Designing a minibinder against a DUF11 domain

A protein surface built largely from small hydrocarbon side chains offers few directional bonds, so a binder must recognize it mainly by shape. The site here, on a DUF11 domain-containing protein from Pseudomonadota, is of this kind: valine, leucine, proline, alanine and phenylalanine spread across strands and loops, with some polar and charged residues among them.

Target sequence: MLGKPTVLITVASIYAATPAFAQSPAIQLNSDVELAQEILTEEGAQTQFVEPAKVVPGDKLRFTISYRNVGSDLVEDFVVTNPMPSAVMLAAEGAAEHEVSVDGGDSWGALADMMVTDAVSGEPRAAIAADVTHVRWLLAKVQPGEFGQVQYFAIVR

Starting binder, 64 residues: MIKKITKKKYKELIEESGSKDEPIIFVFEGKLYYIEEPTETGETFDAYNLNNFNEPVEFELIED

Backbone model:
């Protein structure tokens, strides 16, 4: 009846980057993205992540979300959620560290346990990496002044 | 603020991306952006800044 996949360009809900005068959130978040390049070293080929100058389909990107507790209190059970840009699909690296959603953030879990409605047949099918709409991490405890990072990897479509 | 890009530069970025008619990802001023459906008919378009939580940024297409 419905079940239309929605192209979600979330206006990223990044109000955590608001000016200090307007708001002082306890957890400040920053985001960045780097391109994977293979380089040769004396120990063999290594992957290095660099500022992108050009990207093409098939390239691997590393998204880094940095956080800092700028408040004076311990923050517990803070959830970092990030929408997947529709121009990329989730890569396998880091899967043990995050949950995913294939339905716009309504339900969460391991990709292997998820189902979607096939757009052509209308029948249920197992979800694949290209179906992932969001990733998230639980930060169990973030001490005052603590800085940390979480990362996910994606392939340019 | 609205970023400005010439129609020629926009076409070059689309061609360089290697993407077909799907979301296009490109580099502009050192940042990664993507657009959902590239089009060459409007005067403005939104691109989403991958370096800043997919922040929507408006671009204006200007003449060369």
């Amino acid at each position: 009846m419905l079940g239309k996949p929605t192209v979600l360009i979330t206006v990223a809900s990044i109000y955590a980057a608001t000016p200090a005068f307007a708001q002082s959130p306890a957890i400040q978040l920053n985001s960045d993205v780097e391109l994977a390049q293979e380089i040769l070293t004396e120990e063999g080929a290594q992957t290095q992540f660099v500022e992108p100058a050009k990207v093409v389909p098939g390239d691997k990107l590393r998204f880094t979300i940095s956080y800092r507790n700028v408040g004076s209190d311990l923050v517990e059970d803070f959830v970092v959620t990030n929408p997947m840009p529709s121009a990329v699909m989730l890569a396998a690296e880091g899967a043990a560290e995050h949950e995913v959603s294939v339905d716009g953030g309504d339900s969460w879990g391991a990709l292997a346990d998820m189902m979607v409605t096939d757009a052509v047949s209308g029948e249920p099918r197992a979800a694949i990496a290209a179906d992932v709409t969001h990733v998230r991490w639980l930060l169990a405890k973030v001490q005052p002044g603590e800085f940390g990072q979480v990362q996910y990897f994606a392939i340019v479509r | 603020m609205i970023k400005k890009i010439t129609k020629k530069k926009y076409k070059e970025l689309i061609e360089e991306s290697g993407s077909k008619d799907e979301p296009i990802i490109f580099v502009f001023e050192g940042k990664l952006y993507y657009i959902e459906e590239p089009t060459e008919t409007g005067e403005t378009f939104d691109a989403y800044n991958l370096n800043n939580f997919n922040e929507p940024v408006e671009f204006e297409l200007i003449e060369d």

The binder presents I25 and V27 from its second strand, L32 and Y34 from its third, and P23, E36, L50, N51 and F53 from loops. Nothing here was measured: all structures and effects on binding are a model's predictions. Each candidate is made from, and compared with, the best design so far, called the current lead. Mutations always refer to the binder.

1. F53M is predicted to weaken binding. The binder's loop phenylalanine lies against target L29, N30, S31 and I65, whereas methionine reaches only target P83. The binder also repositions, and its N51 leaves target V33. A flexible chain may be a poor substitute for a broad ring here, and the starting design remains the current lead.

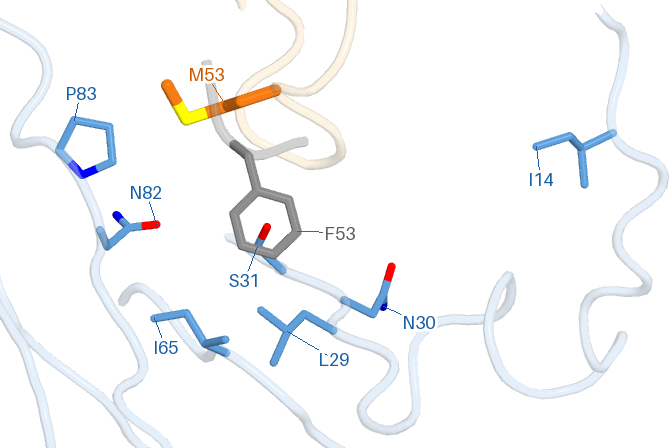
F53M near target L29, N30, S31, I65 and P83, with the old side chain gray, the new one orange and target residues blue. The close-ups each come from a single predicted structure, whose polar contacts are dashed; only those that persist from model to model count as bonds in the text.

2. L32F is superior by the score and is carried forward. Both side chains meet target V33, P52, V55 and L61 from the third strand, but the larger ring plausibly fills this hydrophobic patch better. The binder settles differently: its E16 forms a salt bridge with target K54, I25 reaches target A87, and F53 exchanges target L29 and N30 for P83. Binder N51 loses touch with target V33.

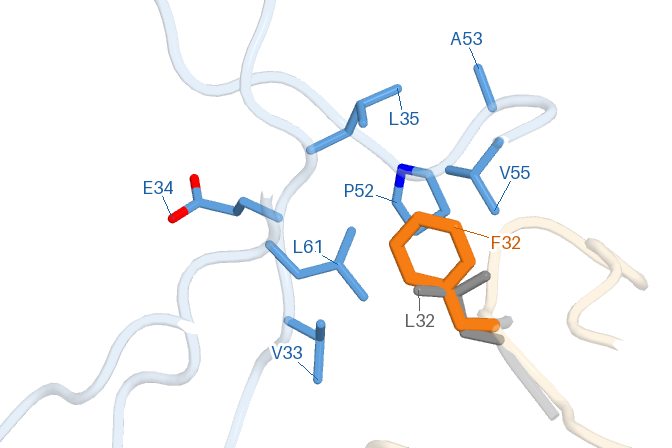
L32F among target V33, P52, V55 and L61.

3. V27A is predicted to be harmless, scoring about level with the current lead. Alanine still touches target P52 and A53, so valine's extra methyl groups seem dispensable. Elsewhere, binder F32 gains target L35 and N51 gains target V33, while I25 loses target V156 and F53 loses target P83 and P85. Valine is retained.

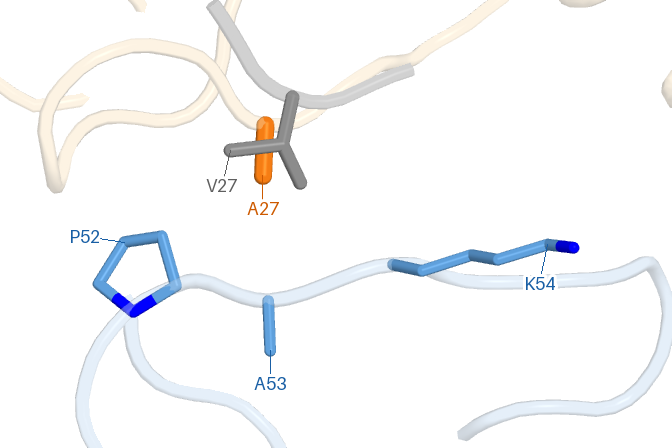
V27A beside target P52, A53 and K54.

4. N51D is far inferior by the score, and the model cannot place the binder reliably. In the current lead, this loop asparagine hydrogen-bonds to target D32 and, through backbone, to target S31. Aspartate has no side-chain donor and would bring a negative charge up to D32, so repulsion is a likely explanation.

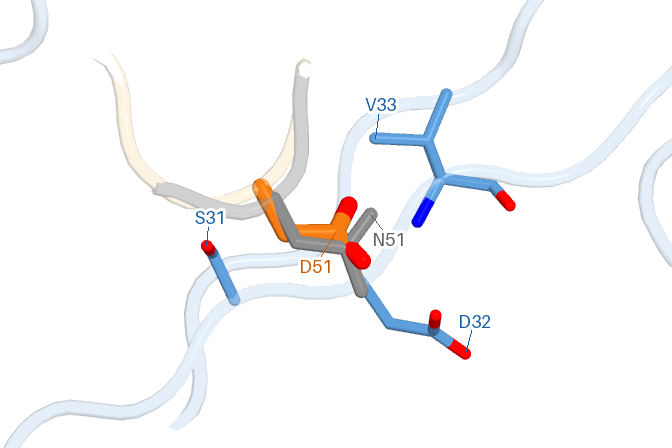
N51D overlaid on the earlier pose, beside target S31, D32 and V33.

5. L50M is predicted to strengthen binding. Leucine in this loop touches target F63 and P85; the longer, unbranched methionine keeps both and extends to target L61. Binder F53 also picks up target M84, although N51 gives up its hydrogen bond to target D32. Reach into the hydrophobic surface probably accounts for the gain, and the current lead now carries L32F and L50M.

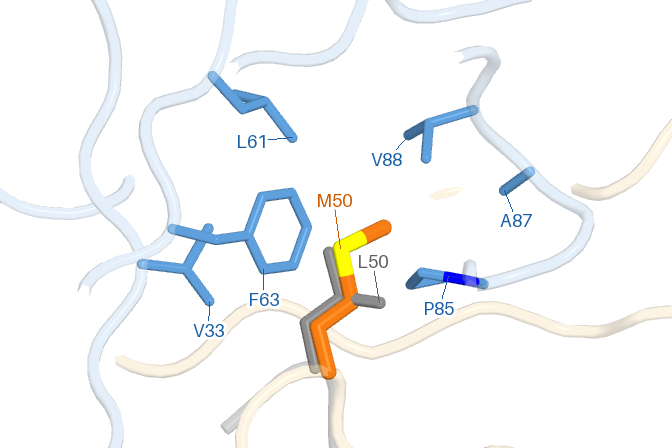
L50M facing target L61, F63 and P85.

6. M50V is predicted to be very harmful, leaving no dependable model of the complex. Valine is hydrophobic too, but it is short and branches next to the backbone. It probably cannot span target L61, F63 and P85 as methionine does.

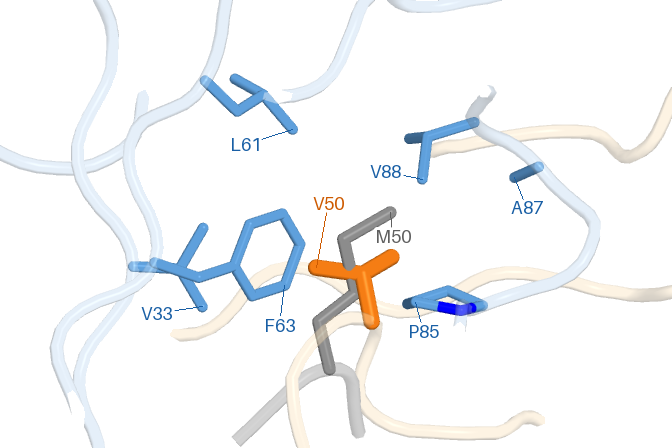
M50V superimposed on the earlier pose, near target L61, F63 and P85.

7. V27F with F32L is far inferior by the score, and the binder's placement becomes uncertain. The pair puts a ring against target P52 and A53 while removing one from the neighboring patch of target V33, P52, V55 and L61. Moving bulk between strands does not appear to preserve the fit, though this candidate cannot separate the two effects.

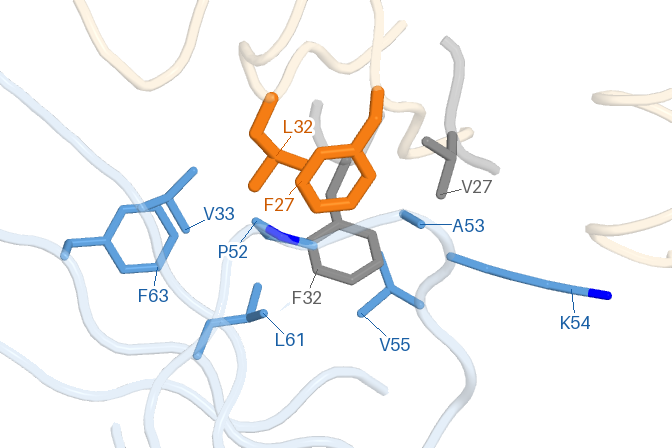
V27F and F32L around target V33, P52, A53, V55 and L61.

8. V27I is predicted to weaken binding greatly. Isoleucine touches the same target P52 and A53, but binder F32 and M50 both lose target L61, and the salt bridge from E16 to target K54 disappears. New contacts from binder N51 to target D32, and from F53 to target S31 and N82, do not compensate. Since alanine is tolerated, the added carbon may be nudging the binder out of its seat.

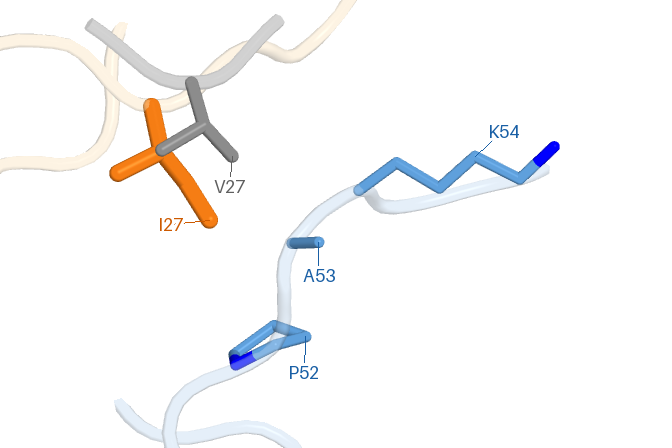
V27I next to target P52, A53 and K54.

9. F32K is predicted to be severely harmful, and no trustworthy binding arrangement emerges. The ring had covered target V33, P52, V55 and L61. None of these can offset lysine's positive charge, so burying it there would probably be costly.

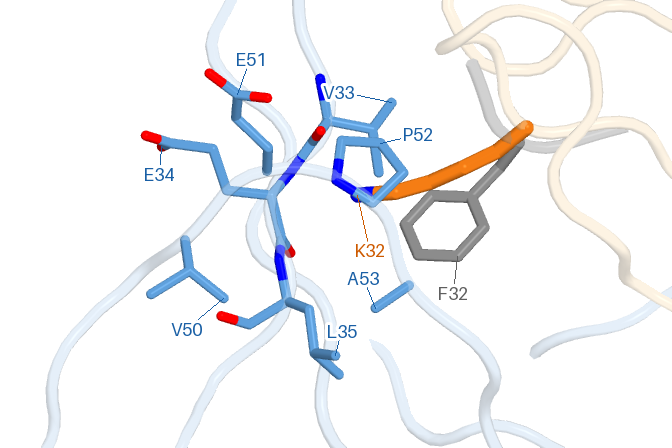
F32K laid onto the earlier pose, near target V33, L35 and P52.

10. I25Y with V27F is far inferior by the score, with no convincing fit to the target. Binder I25 had rested against target V55, A87 and V156, and V27 against target P52 and A53. Two aromatic rings on the second strand may crowd these surfaces, but either mutation could be responsible.

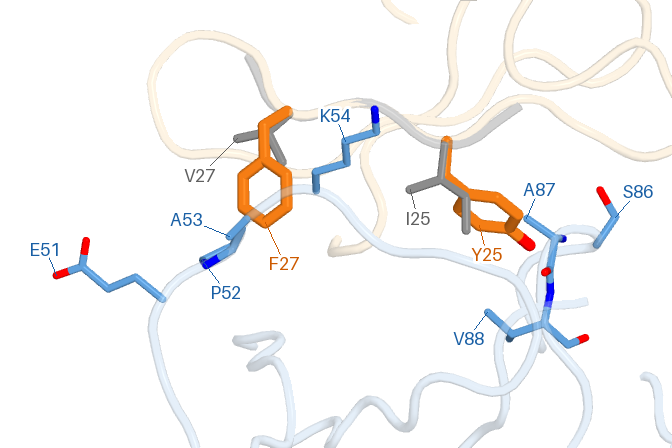
I25Y and V27F overlaid on the earlier pose, near target P52, A53 and A87.

11. F32L alone is predicted to weaken binding sharply, and the complex is no longer modelled with confidence. Leucine presumably covers target V33, P52, V55 and L61 less fully than the ring. The starting design accommodated leucine, so the severity seems to depend on the surrounding sequence. This mutation could explain candidate 7 without any contribution from V27F.

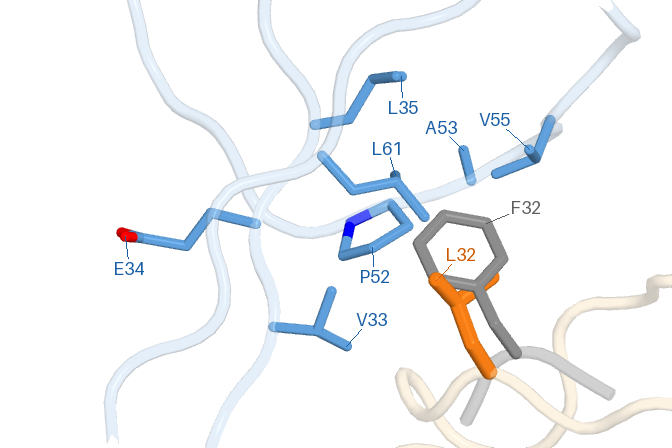
F32L by target V33, P52, V55 and L61.

12. F32I is much inferior by the score. Isoleucine keeps target V33, P52, V55 and L61 as neighbors, while binder V27 gains target K54 and M50 gains target V88. These contacts do not explain the decline. One possibility is that a branched side chain touches the same residues as a flat ring but fits them less closely.

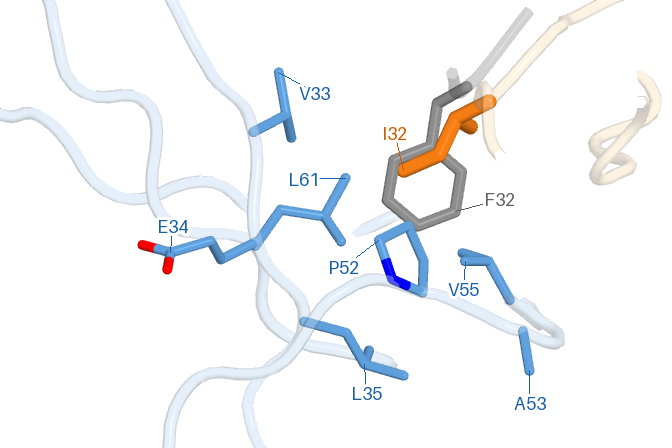
F32I among target V33, P52, V55 and L61.

13. Y34F with N51V is predicted to be helpful, and both mutations join the current lead. On the third strand, phenylalanine keeps tyrosine's contacts with target P85 and A87 without the hydroxyl. In the loop, valine replaces hydrogen bonding to target S31 with close contact against target S31, D32, V33 and F63. Binder M50 trades target L61 for V33 and A87. A more continuous nonpolar face may be the benefit, but neither mutation is tested alone.

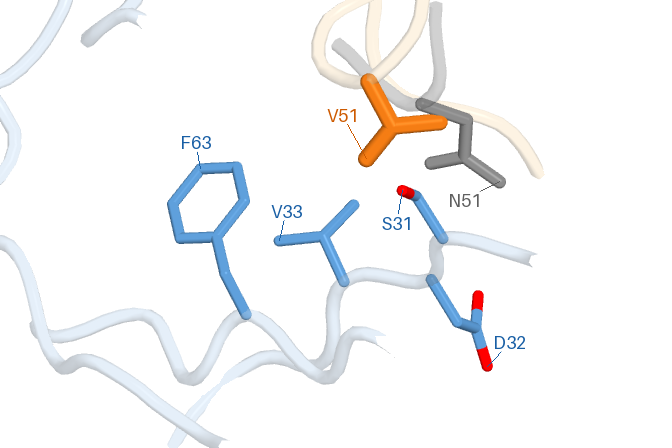
N51V against target S31, D32, V33 and F63.

14. I25Y alone is predicted to be very harmful, and the model finds no reliable position for the binder. Tyrosine is probably too large, or too polar at its tip, for the space that isoleucine occupies by target V55, A87 and V156. It may likewise have been sufficient to cause the result in candidate 10.

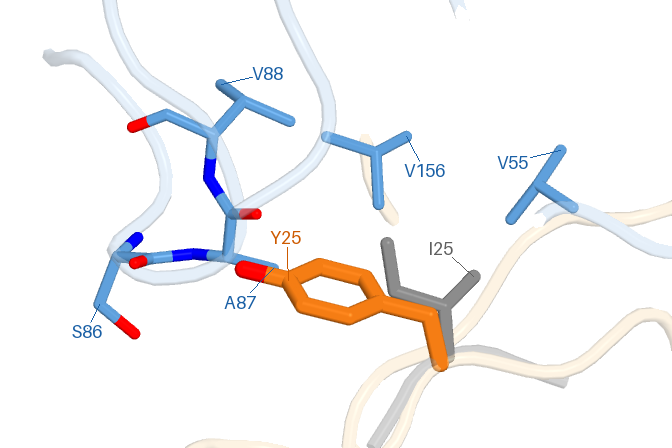
I25Y superimposed on the earlier pose, near target V55, A87 and V156.

15. F53W is inferior by the score. Both rings lie along target P83, M84 and P85, so tryptophan's larger surface finds no new partner. The contacts give no clear cause, although the indole may sit less comfortably on this stretch.

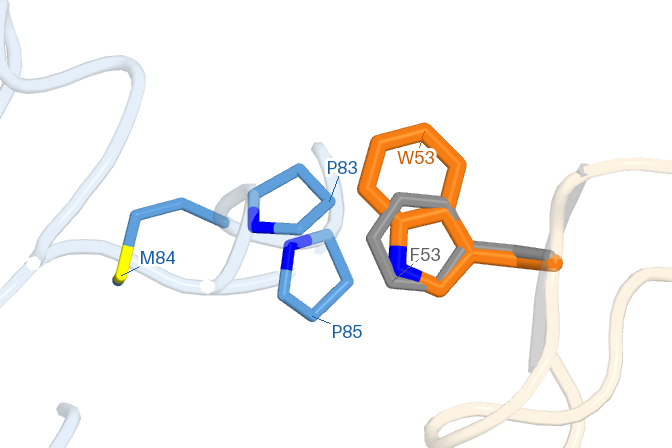
F53W alongside target P83, M84 and P85.

16. F32L, now in the presence of F34 and V51, is predicted to weaken binding. Leucine still meets target V33, P52, V55 and L61, but the binder moves and its M50 loses target V33. The penalty is milder than in candidate 11, suggesting that the rest of the interface now supports the binder better while still favoring the ring.

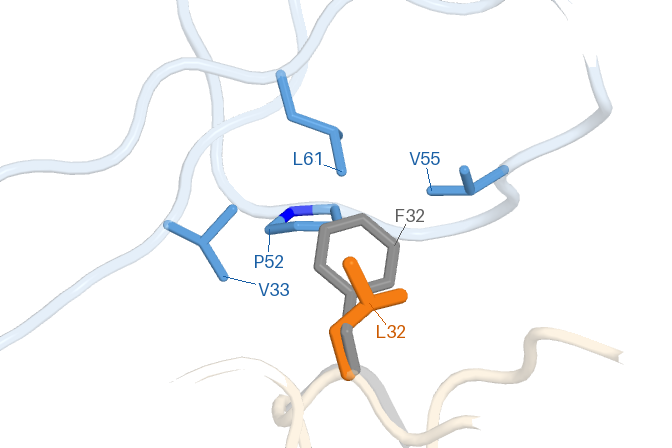
F32L near target V33, P52, V55 and L61, with the old binder laid onto the new pose.

17. P23S is predicted to be harmful. Proline in this binder loop touches target S86 and A87, whereas serine keeps only A87. Binder E22 also loses target R157, and M50 loses target A87. Proline may contribute both a nonpolar surface and the stiffness that holds the loop in place.

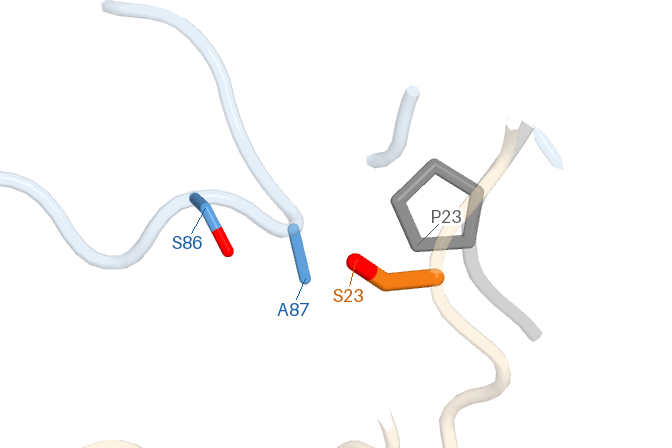
P23S beside target S86 and A87.

The best design overall is candidate 13, carrying L32F, Y34F, L50M and N51V. It is far superior to the start by the score, and its interface is predicted with confidence.

Final sequence: MIKKITKKKYKELIEESGSKDEPIIFVFEGKFYFIEEPTETGETFDAYNMVNFNEPVEFELIED

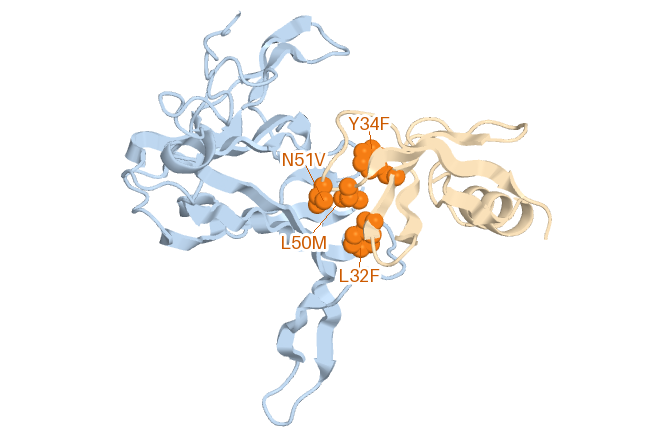
The final complex, with the target pale blue, the binder pale orange and side chains that differ from the start as orange spheres.

For this target, the predictions favor a hydrophobic face with closely matched side chains. Binder position 32 prefers phenylalanine over target V33, P52, V55 and L61, and position 50 prefers the reach of methionine toward target F63 and P85. Phenylalanine at 34 and valine at 51 are favored as a pair. The second strand does best with isoleucine at 25 and a small residue, valine or alanine, at 27. In the loops, proline at 23 and phenylalanine at 53 outperform the replacements tried. The modelled interface also includes a salt bridge from binder E16 to target K54 and a hydrogen bond from binder E36 to target S86, though neither binder residue is varied.

The predictions argue against added bulk at binder positions 25, 27 and 53, a short side chain at 50, an aliphatic or charged residue at 32, and a negative charge at 51 beside target D32.